The target was a serine hydrolase domain-containing protein from Flavobacteriales, possibly a single domain of it. Its site combined helices with neighbouring loops, and the binder was a 118-residue nanobody.

Target sequence: MANEATQQKLNTQTVFELASVSKQFTAMGIVLLAKQGKLNYDDKMSKYIPELSFYGDITIRHLLHHTAGLPDYMALFEQHWDKTKFAVNQDIVNLMATHQPAVLFQPNEKYEYSNTGYALLGLIIEKASKNPFLPI

Starting nanobody: QVQLQESGGGLVQAGGSLRLSCAASGSSISDYATGWYRQAPGKEREFVAAIQINGNIRYADSVKGRFTISRDNAKNTVYLQMNSLKPEDTAVYYCAVADRRTGLYSYWGQGTQVTVSS

A model of the two together, with the target as the first chain:
């Protein structure tokens, strides 16, 4: 058994398990805000993140269900981000708005597990929980 | 593999117009999001315009109202109509298609020079 191949398999599985736990907390945050009337599942992403309005009719529900078709922000960071700097979720939005990466598919066309979608949900939670003027 | 060739660049006076073409071969252009980017000497390559697979269009703020992107699937070509050109539009213009796995523009043409004289 090649040590490198075994190491990669274990590390990849561990990363997926940790990322899945983080996404559970993000999804719970959205559910709680929806129950409080601070957002609606059918709200457009652009209501909270207007810089990305060019991505069209993507909704919070699409983000939650991995059906939004958004580009891979990790690949965008690999190419354009200064790796010596700390990044926050707003930096994802800024790079996406600057570089305009393409969608992978139309909303609801496919299911594809999305790190980008859940990072943007994290930012939506921040915006919806801090802004009392957002619609209920 | 998709291959892209830009054409239609040249020298034009300020206020003039040019139409750039991005001809694709090896794949159908309709299967990709296509973008136009430009790079002036000593500057980073910057976004100009894009047309998504679904036909949604975006422009950089600096070119809105002056430039129009369009796609002709039958000719396997994407166009950039550039009107009201300014000296600041001088650059090498590149077309690119996005990698369908990541959405990043990874397949580039060789570029076409646009020079706008005052």
């Amino acid at each position: 058994m090649a040590n490198e191949a075994t190491q990669q398999k274990l590390n990849t599985q561990t990363v997926f398990e940790l990322a899945s736990v983080s996404k559970q907390f993000t999804a719970m945050g959205i559910v709680l805000l929806a129950k409080q009337g601070k957002l609606n599942y059918d709200d457009k992403m652009s209501k909270y993140i207007p810089e990305l309005s060019f991505y069209g009719d993507i909704t919070i529900r699409h983000l939650l269900h991995h059906t939004a078709g958004l580009p891979d922000y990790m690949a965008l960071f690999e190419q354009h981000w200064d790796k010596t700097k700390f990044a926050v979720n707003q930096d994802i939005v800024n790079l996406m708005a600057t570089h305009q990466p393409a969608v992978l598919f139309q909303p609801n066309e496919k299911y594809e597990y999305s790190n980008t979608g859940y990072a943007l949900l994290g930012l939506i939670i921040e915006k919806a929980s801090k802004n009392p003027f957002l619609p209920i | 593999q998709v291959q892209l060739q830009e054409s239609g660049g040249g020298l034009v006076q300020a206020g003039g117009s040019l139409r750039l073409s991005c001809a694709a071969s090896g794949s159908s252009i309709s299967d990709y999001a296509t973008g136009w980017y430009r790079q002036a000497p000593g500057k980073e390559r910057e976004f100009v315009a894009a047309i998504q697979i679904n036909g949604n269009i975006r422009y950089a703020d600096s070119v809105k109202g002056r430039f129009t992107i369009s796609r002709d699937n039958a000719k396997n070509t994407v166009y950039l109509q550039m009107n009201s050109l300014k000296p600041e539009d001088t650059a090498v213009y590149y077309c690119a298609v996005a990698d369908r796995r990541t959405g990043l523009y990874s397949y580039w043409g060789q570029g076409t020079q646009v020079t706008v004289s005052s």

The site included target F54 and Y55, a patch from P71 to Q79, and a stretch from T98 to Q106. Numbering runs sequentially along each chain, without an antibody scheme. All structures, and whether each edit helped or hurt binding, were computed and never checked by experiment.

## Design 1: T102→K

In CDR3, binder T102 shared a backbone hydrogen bond with target D72 and rested against A75. T102→K was predicted to destabilize the complex severely. No reliable pose emerged, perhaps because a long, charged side chain fitted poorly where compact threonine had sat.

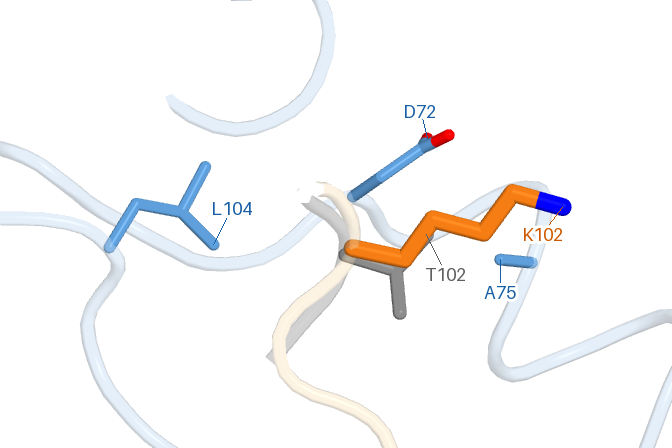
T102→K near target D72, A75 and L104, with the old side chain gray, the new one orange and target residues blue. Dashes in these pictures mark polar contacts in a single prediction; a bond that most other predictions lack is treated as absent in the text.

## Design 2: Q52→I/T102→Y

Binder Q52, in CDR2, grazed target A102 and V103, while binder T102 met target D72 and A75. Q52→I/T102→Y brought a large predicted loss. The nanobody could not be placed confidently, and neither edit could be blamed alone.

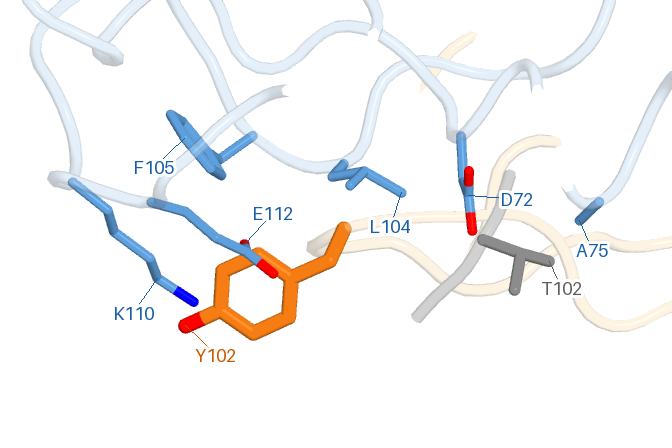
T102→Y, overlaid on the earlier pose, with target D72, A75, L104, F105, K110 and E112.

## Design 3: Q52→E

Q52→E put an acid in place of the similarly sized amide that skimmed target A102 and V103. It was predicted to stabilize the complex and became the current lead. Binder E52 packed against target A102, suggesting a closer fit, though no contact explained a benefit from the charge.

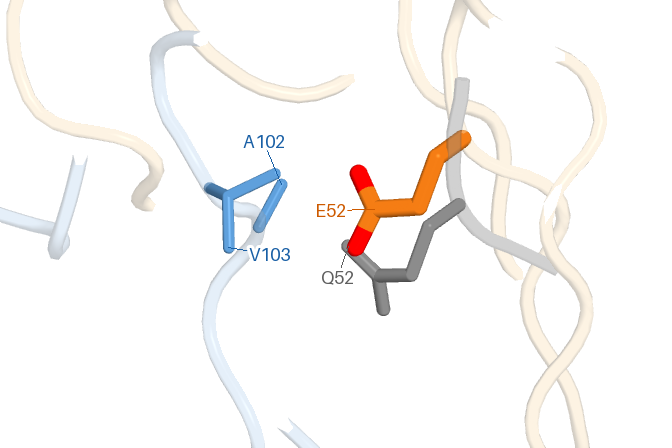
Q52→E beside target A102 and V103.

## Design 4: A98→M/R101→Q

A98→M/R101→Q altered two CDR3 residues in faint contact with target A102 and L104, respectively. The pair was predicted to be highly damaging. No dependable complex resulted. Methionine's bulk or the lost arginine may have disturbed the loop.

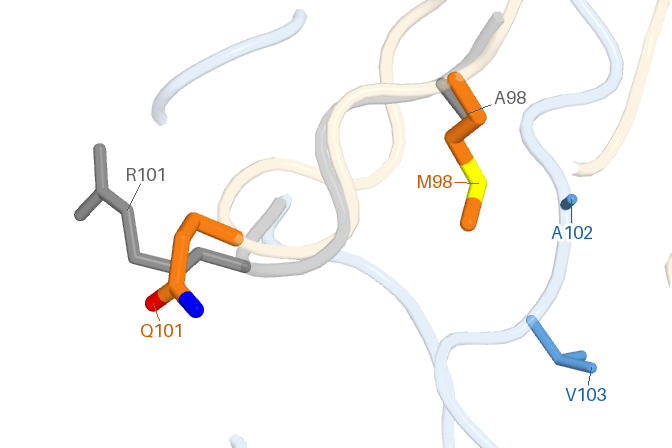
A98→M/R101→Q with target A102 and V103.

## Design 5: T102→N/G103→Y

Binder T102 and G103 made backbone hydrogen bonds to target D72 and A102, respectively. With T102→N/G103→Y, the predicted loss was large. The pose became uncertain, possibly because the new side chains disfavored the loop shape those bonds required.

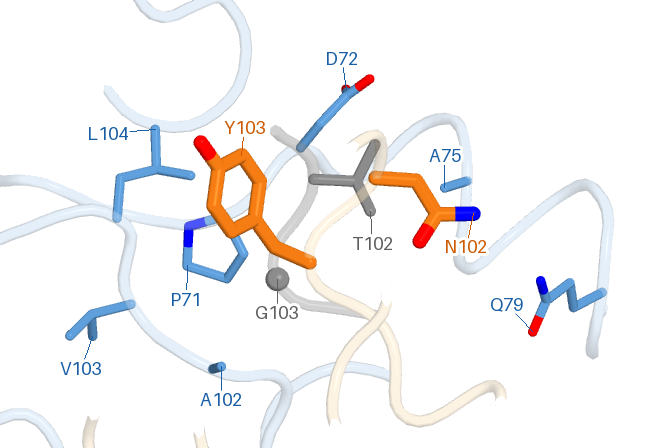
T102→N/G103→Y among target P71, D72, A75, Q79, A102, V103 and L104.

## Design 6: N54→Q/L104→Y

In CDR2, N54 hydrogen-bonded to target Q106, and in CDR3, L104 lay against target A75, L76 and Q79. N54→Q/L104→Y was predicted to destabilize the complex strongly. It left no trustworthy contacts from which to separate the two effects.

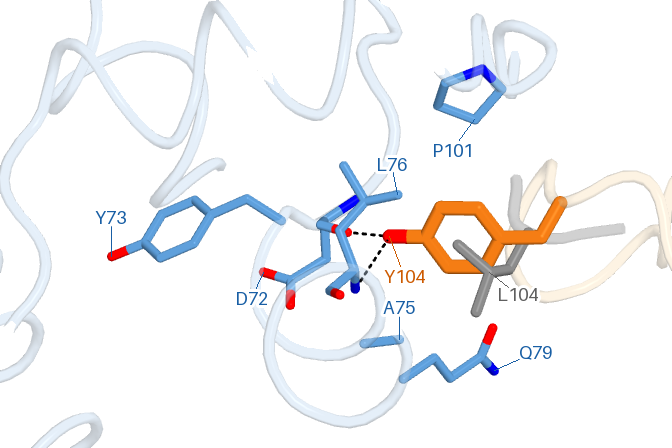
L104→Y with target D72, Y73, A75, L76, Q79 and P101.

## Design 7: N54→Q

Alone, N54→Q lengthened the side chain bonded to target Q106. It was predicted to be tolerated, with no clear gain, and was not kept. Binder Q54 still leaned on target Q106 but hydrogen-bonded to target E109, apparently an even trade. This implicated the bulky L104→Y in the preceding loss.

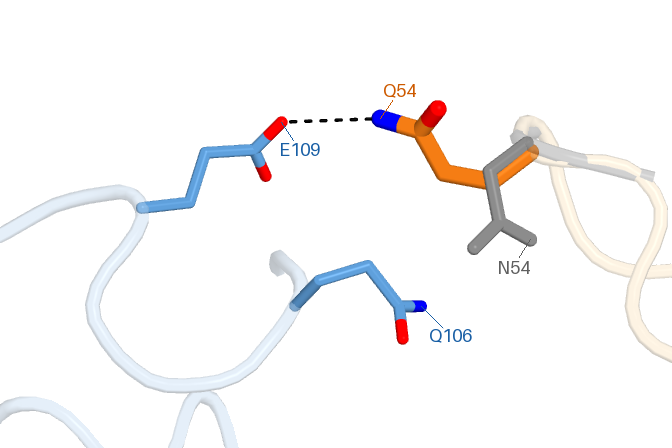
N54→Q beside target Q106 and E109.

## Design 8: R101→I

R101→I replaced a CDR3 arginine that only brushed target L104. The result was a predicted loss. Isoleucine kept that faint contact and binder E52 gained packing against target V103, so the contacts did not explain the decline.

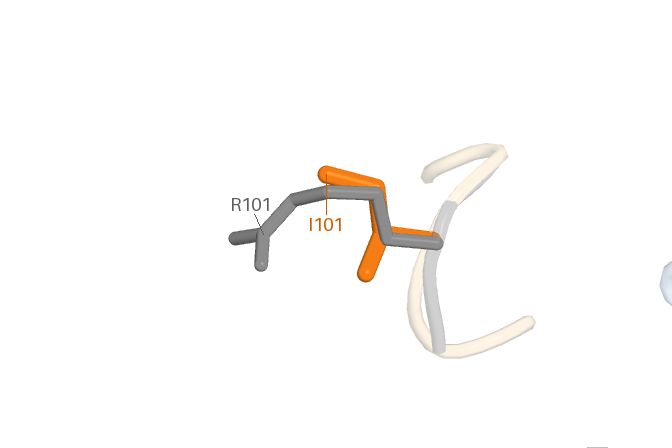
R101→I, with no target residue near enough to draw.

## Design 9: T102→L

T102→L put a larger, nonpolar residue where threonine met target D72 and A75. It was predicted to be very damaging. As with lysine, no pose was convincing, suggesting that threonine's small size, branching or hydroxyl mattered.

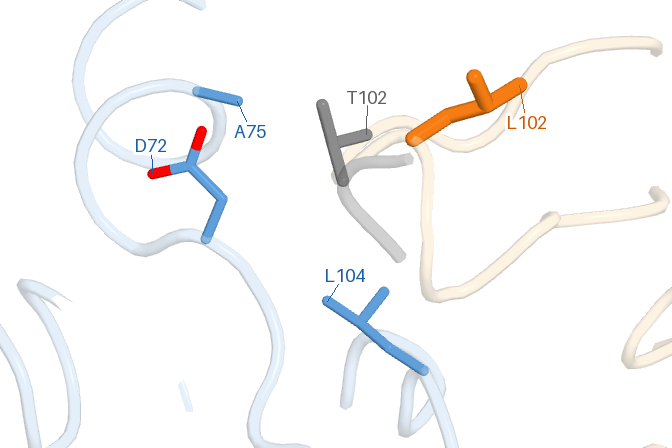
T102→L, overlaid on the earlier pose, with target D72, A75 and L104.

## Design 10: Y105→E

Binder Y105, in CDR3, lay against target P101 and A102. Y105→E produced a steep predicted loss. The complex could not be modelled reliably, probably because a carboxylate was a poor substitute for a ring on this nonpolar patch.

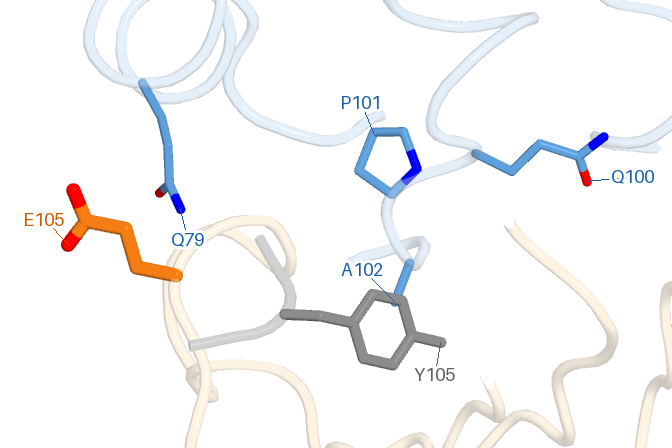
Y105→E, overlaid on the earlier pose, with target Q79, Q100, P101 and A102.

## Design 11: E52→M

E52→M removed the CDR2 acid resting on target A102 and was predicted to destabilize the complex greatly. No credible pose remained. Since glutamine and glutamate had both supported one, this position probably needed a polar tip.

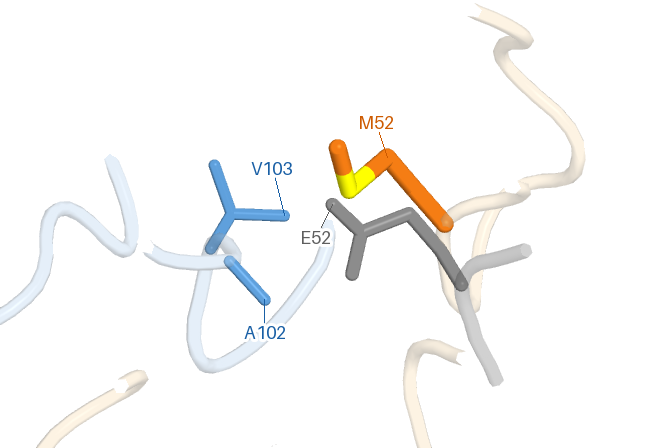
E52→M beside target A102 and V103.

## Design 12: R100→W/Y105→E

In CDR3, R100 scarcely reached target L104, while Y105 covered target P101 and A102. A large predicted loss followed R100→W/Y105→E. The nanobody's placement was unresolved. Y105→E alone had sufficed for that, leaving tryptophan's effect unknown.

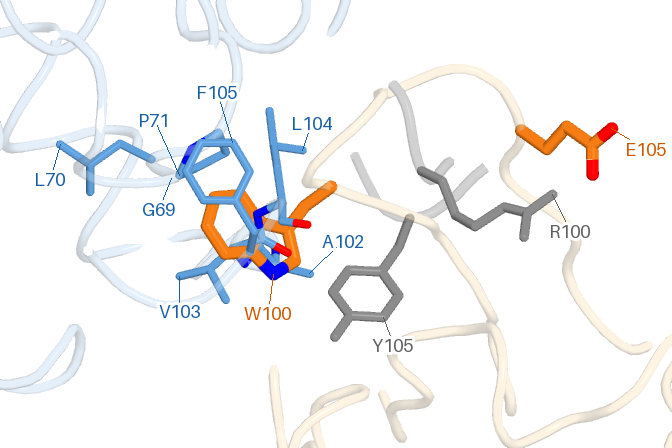
R100→W/Y105→E, overlaid on the earlier pose, with target G69, L70, P71, A102, V103, L104 and F105.

## Design 13: N54→K/G103→L

N54→K/G103→L changed the binder's hydrogen-bond partners for target Q106 and A102, respectively. The combination was predicted to be severely damaging. It gave no reliable structure, and either the added charge or the lost glycine could have been responsible.

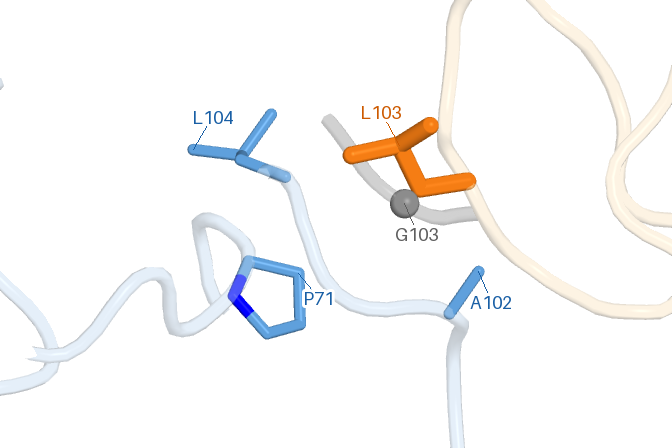
G103→L with target P71, A102 and L104.

## Design 14: G103→L

G103→L by itself added a side chain where CDR3 paired with the backbone of target A102. The predicted loss was large even without N54→K. Again the pose was uncertain. Glycine likely allowed a close approach or a backbone bend that leucine could not.

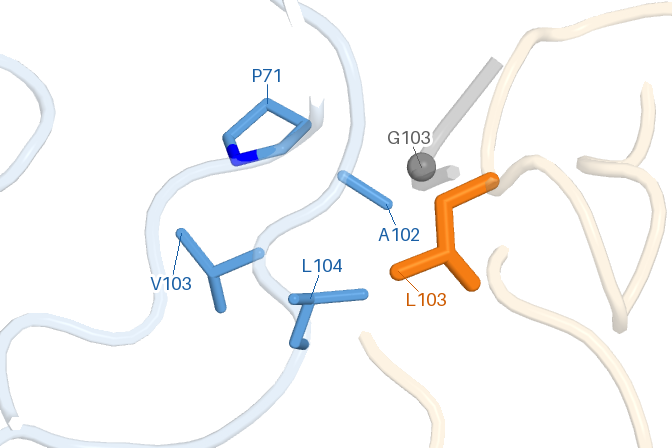
G103→L with target P71, A102, V103 and L104.

## Design 15: N56→S/L104→A

Binder N56, in CDR2, hydrogen-bonded to target Q106, and binder L104 pressed against target A75, L76 and Q79. N56→S/L104→A was predicted to be advantageous and became the current lead.

Binder S56 had no lasting target contact, and A104 merely skimmed target A75, Q79 and P101. However, binder E52 gained a hydrogen bond to the backbone of target V103, and the backbone of binder Y105 gained one to target Q79. Smaller side chains may have let the loops settle better, though neither edit was tried alone.

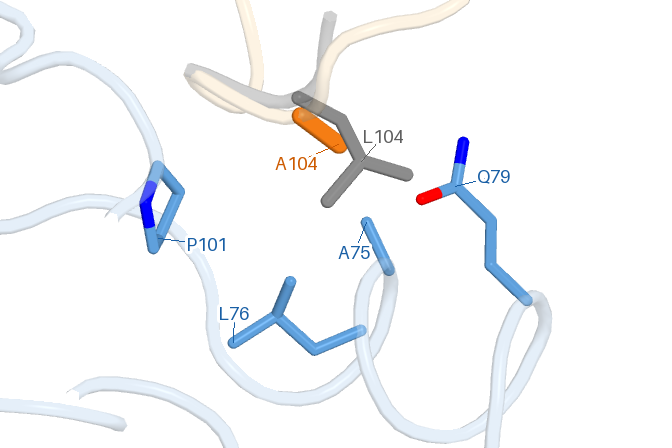
L104→A with target A75, L76, Q79 and P101.

## The final design

Design 15, carrying Q52→E/N56→S/L104→A, was best overall, with a confidently modelled interface and a large predicted gain over the start.

Final sequence: QVQLQESGGGLVQAGGSLRLSCAASGSSISDYATGWYRQAPGKEREFVAAIEINGSIRYADSVKGRFTISRDNAKNTVYLQMNSLKPEDTAVYYCAVADRRTGAYSYWGQGTQVTVSS

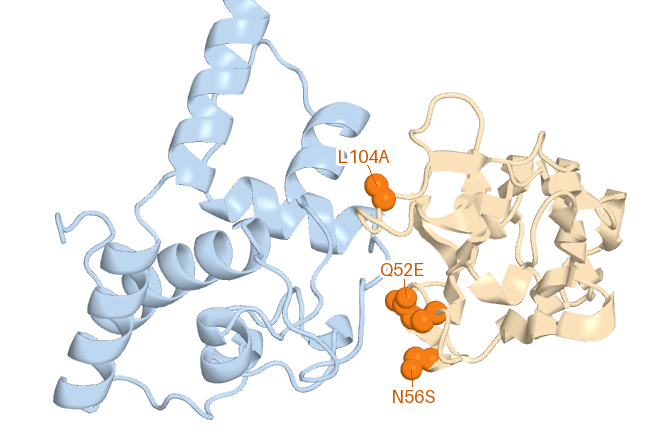
The final complex, with the target pale blue, the binder pale orange and the side chains of Q52→E/N56→S/L104→A as orange spheres.

## What the predictions favored

The predictions favored a CDR3 that paired its backbone with target D72 and A102, using compact threonine at binder position 102 and glycine at 103. They also favored the ring of binder Y105 against target P101, and glutamate at binder position 52, reaching the backbone of target V103.

Unedited residues carried much of the rest. Framework Y37 hydrogen-bonded to the backbone of target H99, and framework F47 lay against target Q100. Binder R58 packed against target F54 and bonded to target Q100 and P101, while binder S106 bonded to target Q79.

Binder position 54 accepted either amide beside target Q106, and small residues at binder positions 56 and 104 were favored as a pair. In the binder, the predictions argued against larger side chains at 102 or 103, methionine at 52, glutamate at 105, probably tyrosine at 104 and, less strongly, isoleucine at 101.